# Tuning a nanobody against a Salinispora transposase

The starting design was a 117-residue nanobody, modelled against a transposase from Salinispora. The target sequence may represent just one domain of that protein.

Target sequence: MATHARPRLGLSTVQLCNRMILSARRIITEHWPRVDRCPICGSGWPCPPTETAYDYLATVGQGNWVPPQRAGSRR

Starting nanobody: DVQLVESGGGVVQPGGSLRLSCVASGYSLSTYSMGWYRQAPGKEREKVAHIFRLGGTIYADSAKGRFTISRDESKNTVYLQMNSLRPEDTAAYYCRATDSSTRESYWGQGTLVTVSS

A model of the two together, with the target as the first chain:
């Protein structure tokens, strides 16, 4: 039991980590190339948001994650 | 100025292996993410593998399970280990460095890989 009051912090360390993982994965999915470039940035892929997202995922051991490609994925 | 020099290409029989190297100068690998691309005659250039700045790796479906991208920061070098090579892997292979802050990309001049039965 914590012996001191913590002001409402909102999220635990674990909850923050999970939210960051989900955010990184959403960015990667939304920016995933449809042909050969990022559909959001319009530039060559990987785009800067994708780079930042993969850098974060690497710090939590998920740097090899790719979006699901069964249904709804381009190929 | 950033320079990338590829080496390790050659002629190999199907099922063989090659290791490509890309030596970078003019920057540190920790600043850039790196990728390998290939272009066969008459086809569009396609991504083969990518290694992000903090070590994440991804592969094209055609390469997954057979190719491995890695880097050695002390040698400022990125590698592509290619195993179980097939005739359809025949292409010019190019190393690419991407600066995510400026969106600038730098390409090597390429190294030729020929897989012939």
């Amino acid at each position: 039991m914590a012996t001191h009051a913590r002001p409402r912090l909102g999220l635990s360390t674990v909850q923050l980590c999970n939210r960051m993982i989900l955010s990184a994965r959403r960015i990667i999915t939304e920016h995933w190339p449809r042909v050969d470039r990022c559909p959001i940035c319009g530039s060559g892929w990987p785009c800067p948001p994708t780079e930042t997202a993969y850098d974060y995922l690497a710090t939590v051991g998920q740097g090899n994650w790719v979006p699901p490609q069964r249904a709804g994925s381009r190929r | 100025d950033v320079q990338l020099v590829e080496s390790g290409g050659g002629v190999v029989q199907p099922g063989g292996s090659l290791r490509l190297s890309c030596v970078a100068s003019g920057y540190s690998l920790s600043t850039y993410s790196m990728g390998w691309y290939r272009q066969a005659p008459g086809k569009e250039r396609e991504k083969v593998a990518h290694i992000f700045r903090l070590g994440g790796t991804i592969y094209a479906d055609s390469a997954k399970g057979r190719f491995t991208i890695s880097r050695d920061e002390s040698k400022n070098t990125v590698y592509l280990q290619m195993n179980s090579l097939r005739p359809e892997d025949t292409a010019a292979y190019y190393c690419r460095a991407t600066d995510s802050s400026t969106r600038e990309s730098y390409w090597g001049q390429g190294t030729l890989v020929t897989v012939s039965s």

Residues are numbered sequentially along each chain, not by an antibody scheme. All structures and binding changes described here came from a computational model that assessed predicted interfaces, and none was measured.

The nanobody sat against a helix and its neighbouring loops, mostly using CDR2. From that loop, H50, F52 and I58 covered a patch formed by the target's W45, P46 and Y54, while R53 and L54 met the target's D55. In CDR1, S33 hydrogen-bonded to the target's E51. Framework residue K47 and CDR3 residue R96 both reached the target's W45, and R103, also in CDR3, rested on the target's P48.

## Trial 1: T31G

T31G removed the side chain of a CDR1 threonine that had no lasting contact with the target. Predicted binding was about the same, and the starting sequence remained the working design.

The glycine made no steady contact either, which probably explains the indifference. Elsewhere, the nanobody's R103 gained a salt bridge to the target's E51, without a net benefit.

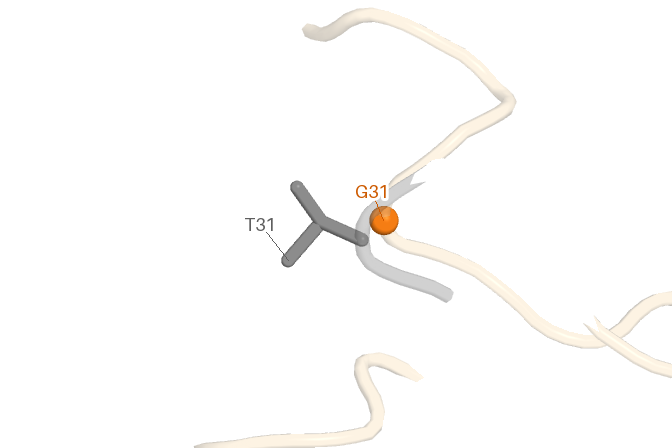
T31G, with the old side chain in gray and the new residue in orange; target residues are blue in the close-ups, but none is near enough to appear here. These views use one predicted model apiece and draw its polar contacts as dashes; the description keeps to bonds found in a majority of the models.

## Trial 2: F52V

In CDR2, F52 laid its ring against the target's P46, E51 and Y54, and F52V replaced it with a short, branched side chain. By the model, the variant was far less likely to bind, so F52 stayed.

No reliable bound arrangement emerged. Valine is hydrophobic too, but it probably could not cover the surface spanned by the flat phenyl ring.

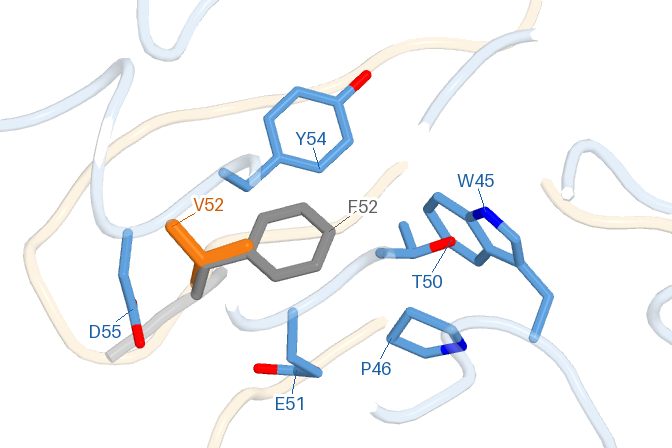
F52V beside the target's W45, P46, E51 and Y54.

## Trial 3: I58V

I58V trimmed one carbon from a CDR2 side chain that touched the target's W45, Y54 and V66. The mutation was predicted to stabilize the complex and became part of the working design.

V58 kept the same partners, so the contacts alone do not explain the gain. The smaller side chain may have fitted more comfortably among these bulky groups while keeping the patch nonpolar.

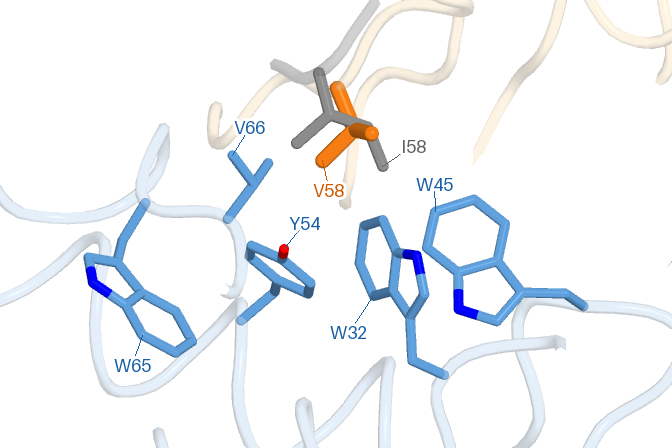
I58V among the target's W32, W45, Y54, W65 and V66.

## Trial 4: T57S

In the working design, CDR2 residue T57 formed a backbone-to-backbone hydrogen bond with the target's G63 and also hydrogen-bonded to the adjacent N64. T57S kept the hydroxyl and removed the methyl group. It ranked lower and was set aside.

Serine preserved the bonds to N64 but lost the one to G63, and the nanobody's R53 no longer lay against the target's D55. Threonine's branching restricts backbone motion, so it may have held this stretch in line with the target loop.

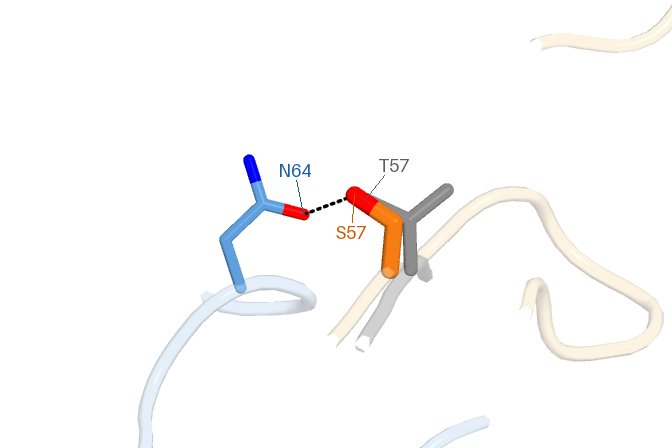
T57S next to the target's N64.

## Trial 5: L54V

L54V shortened a CDR2 leucine that leaned on the target's D55 and hydrogen-bonded to it through the backbone. Predicted binding was far weaker, and the leucine was retained.

The model could not place this variant with confidence. Valine branches closer to the backbone than leucine does, which may have both reduced its reach and disturbed the turn facing D55.

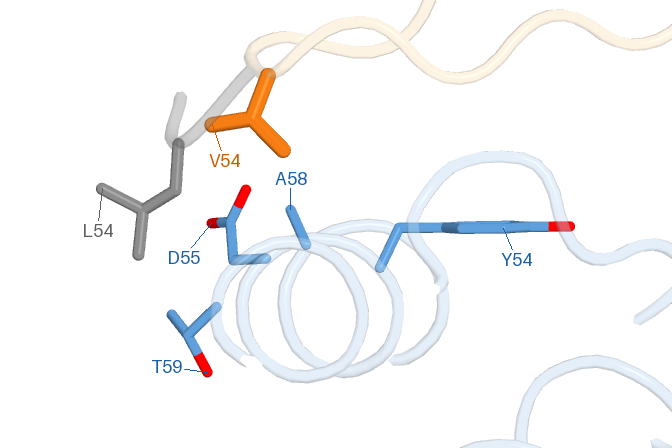
L54V with the target's Y54, D55, A58 and T59.

## Trial 6: V58E

V58E put a glutamate at the CDR2 position nestled against the target's W45, Y54 and V66. This was expected to hurt badly, so the working design kept V58.

There was no convincing pose to inspect. A likely cause is the cost of pulling a charged group out of water and into a largely nonpolar patch, a cost that neither isoleucine nor valine had to pay.

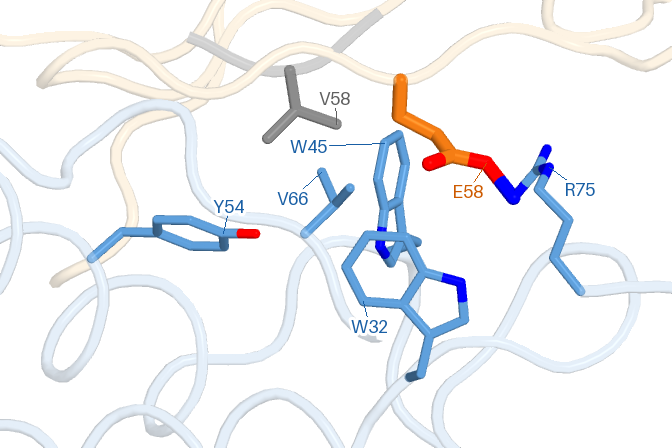
V58E with the target's W32, W45, Y54, V66 and R75.

## Trial 7: H50Y

H50, in CDR2, lay against the target's W45 and P46, and H50Y gave it a larger aromatic ring. The variant ranked about level with the working design, which stayed as it was.

Tyrosine touched the same residues. The nanobody's R96 gained a hydrogen bond to the backbone of the target's W45, while its R53 lost packing against the target's D55. Either ring seemed able to serve here, and the other changes may have offset each other.

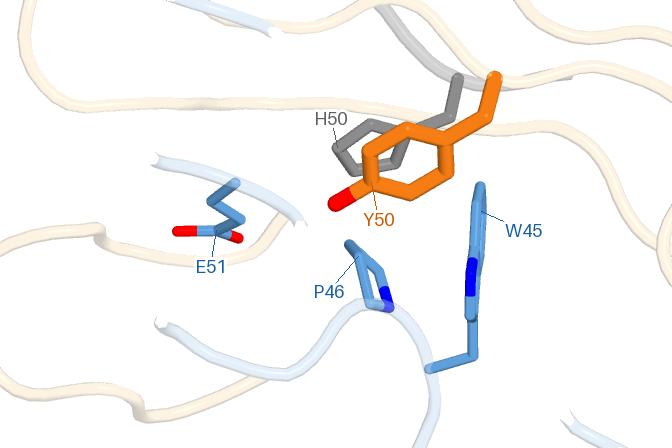
H50Y near the target's W45, P46 and E51.

## Trial 8: F52M

In the working design, the nanobody's F52 contacted the target's W45, P46, T50, E51 and Y54. F52M exchanged its ring for a flexible hydrophobic chain. The mutation was predicted to destabilize the complex severely and was dropped.

The variant had no dependable docking position. Methionine offers much of phenylalanine's bulk, so the result suggests that a rigid, flat shape mattered as well.

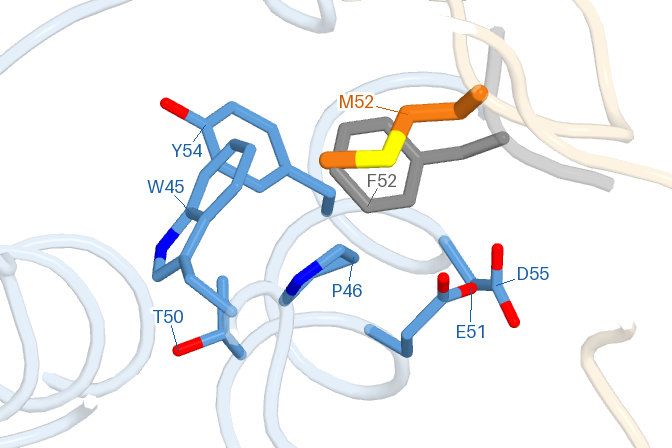
F52M with the target's W45, P46, T50, E51 and Y54.

## Trial 9: F52V

F52V was tried again, now alongside V58, replacing the ring that spanned the target's W45, P46, T50, E51 and Y54. It ranked far lower and was not kept.

As before, the model found no trustworthy pose. The gain at position 58 apparently could not make up for losing the ring.

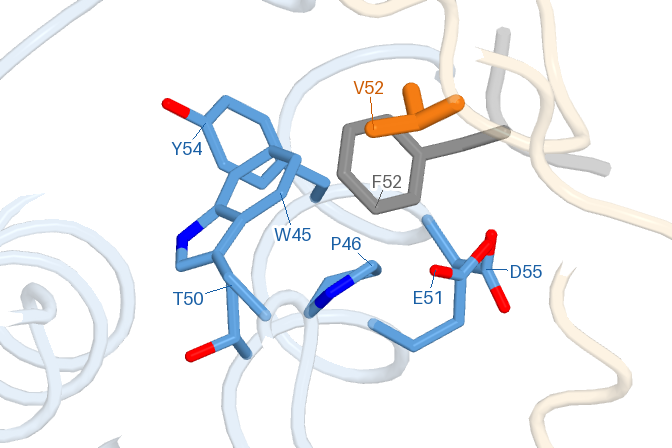
F52V shown against the target's W45, P46, T50, E51 and Y54.

## Trial 10: F52D

F52D placed a small, acidic side chain where the CDR2 ring met the target's W45, P46 and nearby helix. Predicted binding fell sharply, leaving the working design unchanged.

How the variant would sit was unresolved. Aspartate probably gave up the ring's packing while also bringing negative charge close to the target's E51 and D55.

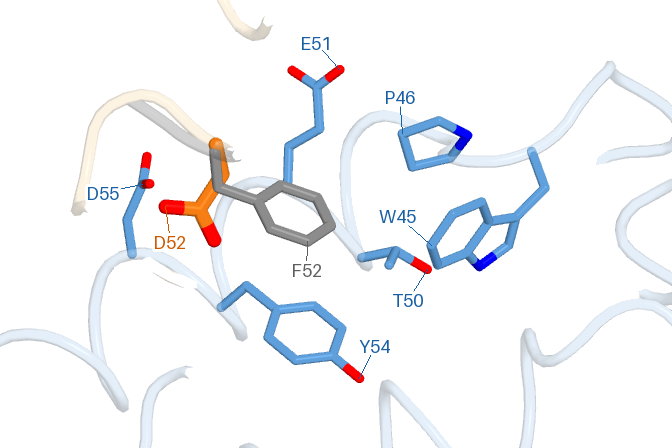
F52D, laid onto the earlier design's pose, with the target's W45, P46, E51, Y54 and D55.

## Trial 11: F52Y

F52Y added only a hydroxyl to the ring lodged among the target's W45, P46, T50, E51 and Y54. The model judged this variant much less likely to bind, and it was discarded.

Even with the aromatic ring intact, no well-defined complex was predicted. The site may lack room for the hydroxyl, or may bury it without a hydrogen-bond partner. A swap that looks conservative in a sequence can be drastic in a snug site.

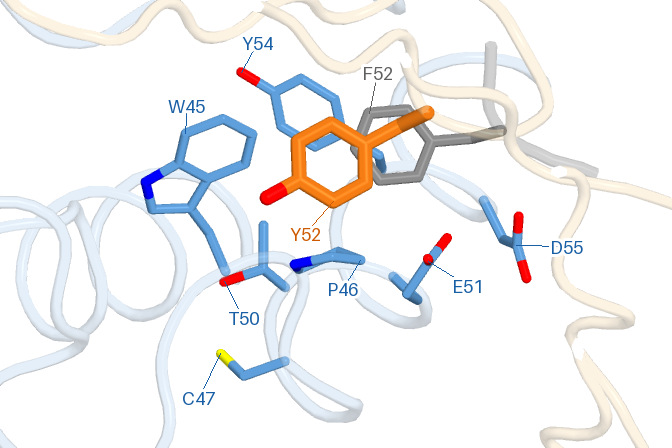
F52Y among the target's W45, P46, C47, T50, E51 and Y54.

## Trial 12: S33R

S33, in CDR1, hydrogen-bonded to the target's E51, and S33R set a long, positively charged side chain opposite that acid. The mutation was expected to hurt a great deal, so serine stayed.

R33 did form a salt bridge with E51 and pressed against it, but the nanobody's R53 lost its packing with the target's D55. The new contacts do not explain so large a drop. Arginine may have crowded a space suited to a small polar residue.

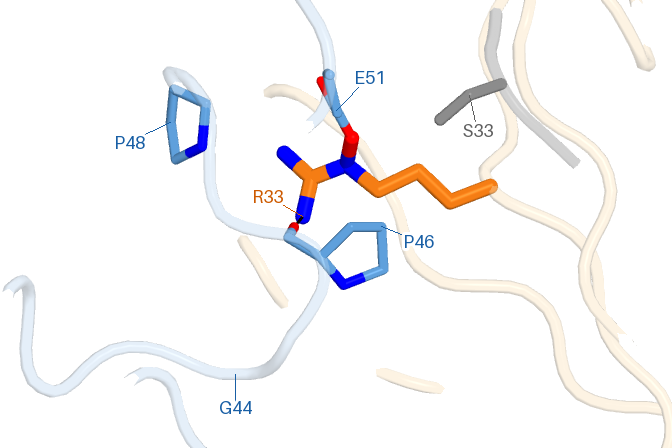
S33R with the target's G44, P46, P48 and E51.

## Trial 13: S33G

S33G removed the same CDR1 side chain, including the hydroxyl that bonded to the target's E51. Predicted binding was much weaker, and the mutation was not carried forward.

Glycine had no steady contact, and the nanobody shifted. Its K47 now touched the target's W32, its R96 bonded to the backbone of the target's W45, and its S100 met the target's P48, yet these additions did not compensate. Together with S33R, this suggests that a short hydrogen-bonding side chain helped set the nanobody's position.

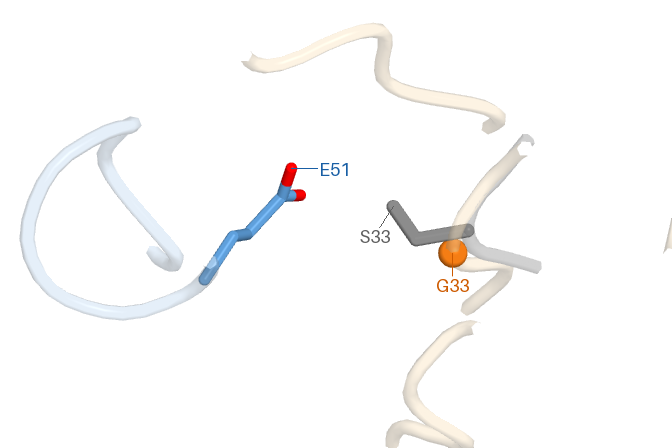
S33G opposite the target's E51.

## Trial 14: G55M

G55M added a long side chain to a CDR2 glycine that only grazed the target's N64. The variant ranked lower, so glycine remained.

Methionine found no lasting partner, and the nanobody's R53 stopped resting on the target's D55. Glycine allows backbone angles that are awkward for other residues, so the mutation may have strained the turn while offering nothing in return.

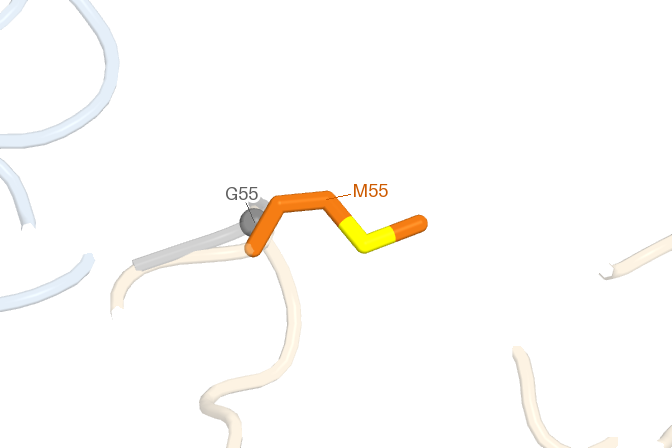
G55M, with no target residue close enough to be drawn.

## Trial 15: T98L

T98, in CDR3, made no consistent contact with the target, and T98L replaced it with a longer, nonpolar side chain. Predicted binding was stronger, and T98L joined I58V in the working design.

L98 reached the target's P46, and the nanobody's R96 gained a hydrogen bond to the backbone of the target's W45. That bond had also appeared with H50Y and S33G without an overall gain, so the added hydrophobic cover on the proline is the more plausible explanation.

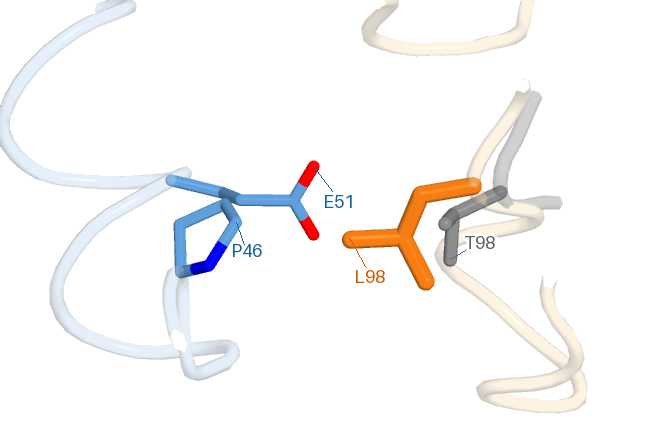
T98L beside the target's P46 and E51.

## Trial 16: F52T

With L98 in place, the nanobody's F52 touched the target's W45, P46, E51 and Y54. F52T substituted a small, branched, polar residue. It was predicted to destabilize the complex greatly and was left out.

The model settled on no clear binding mode. Threonine probably shared valine's lack of reach, with a hydroxyl poorly suited to this patch.

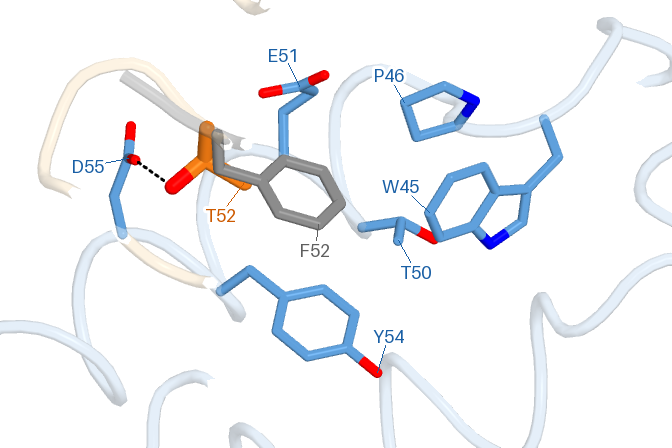
F52T near the target's W45, P46, E51 and Y54.

## Trial 17: F52L

F52L offered a large aliphatic side chain in place of the CDR2 ring lying on the target's W45, P46, E51 and Y54. By the model, binding became far less likely, and phenylalanine was retained.

The variant could not be positioned reliably. As with methionine, hydrophobic bulk seemed insufficient without the flat face and dimensions of the phenyl ring.

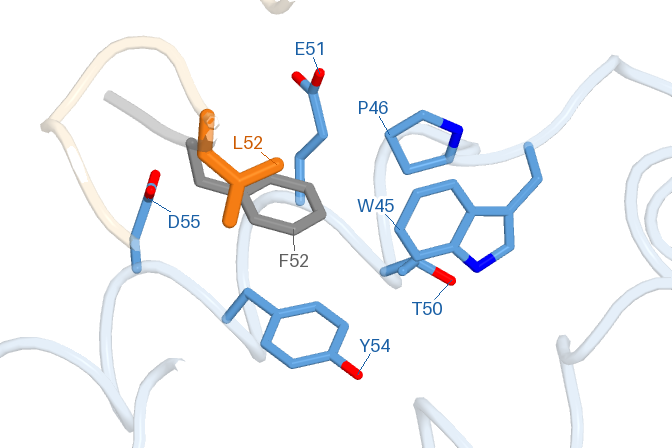
F52L alongside the target's W45, P46, E51 and Y54.

## Trial 18: G56H

G56, in CDR2, lightly brushed the target's A58, G63 and N64, and G56H introduced an imidazole ring there. The variant ranked far lower and was not adopted.

Its placement on the target was uncertain. Histidine may have been too large for the gap, or the turn may have depended on glycine's backbone freedom.

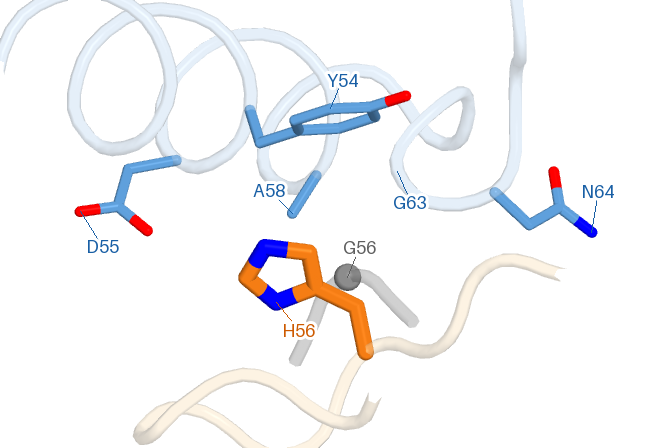
G56H with the target's Y54, D55, A58, G63 and N64.

## The final design

The best design carried I58V+T98L. It ranked far higher than the starting nanobody, and its interface was predicted with confidence.

Final nanobody: DVQLVESGGGVVQPGGSLRLSCVASGYSLSTYSMGWYRQAPGKEREKVAHIFRLGGTVYADSAKGRFTISRDESKNTVYLQMNSLRPEDTAAYYCRALDSSTRESYWGQGTLVTVSS

CDR2 still formed the core of the interface. In CDR3, L98 covered the target's P46, S100 hydrogen-bonded to the target's E51, and R103 formed a salt bridge with that glutamate while also contacting the target's P46 and P48. From the framework, K47 and D61 touched the target's W45 and S73, respectively.

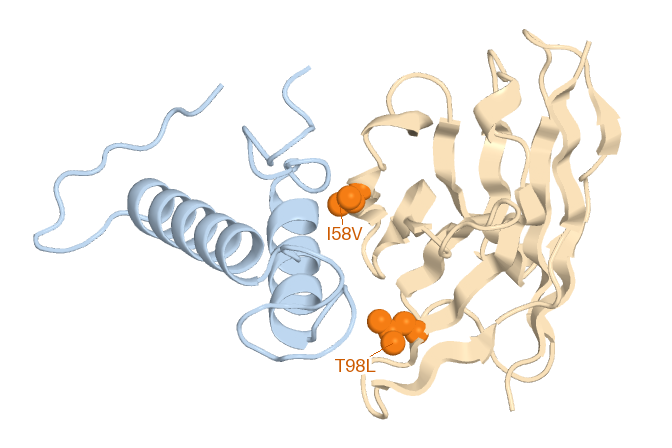
The final complex, with the target in pale blue, the nanobody in pale orange and the side chains changed by I58V+T98L as orange spheres.

## What this target wants from a binder

The predictions favored closely fitted, mostly nonpolar cover over the target's W45, P46, Y54 and V66. On the nanobody, that meant phenylalanine at position 52, where every replacement tried, even tyrosine, ranked far lower. It also meant a compact valine at 58 and a leucine at 98 long enough to reach the proline. Position 50 accepted either histidine or tyrosine.

Around that patch, the model favored well-placed polar contacts: a small serine at 33 for the target's E51, and threonine at 57 for the target's G63 and N64. The target's D55 was held by the nanobody's L54, preferred over valine, and by its R53, which was never varied.

The predictions argued against negative charge at nanobody positions 52 and 58, against either arginine or glycine at 33, and against bulky replacements for the glycines at 55 and 56. They favored preserving the shape of CDR2, adjusting its fit gently, and adding hydrophobic contact from CDR3.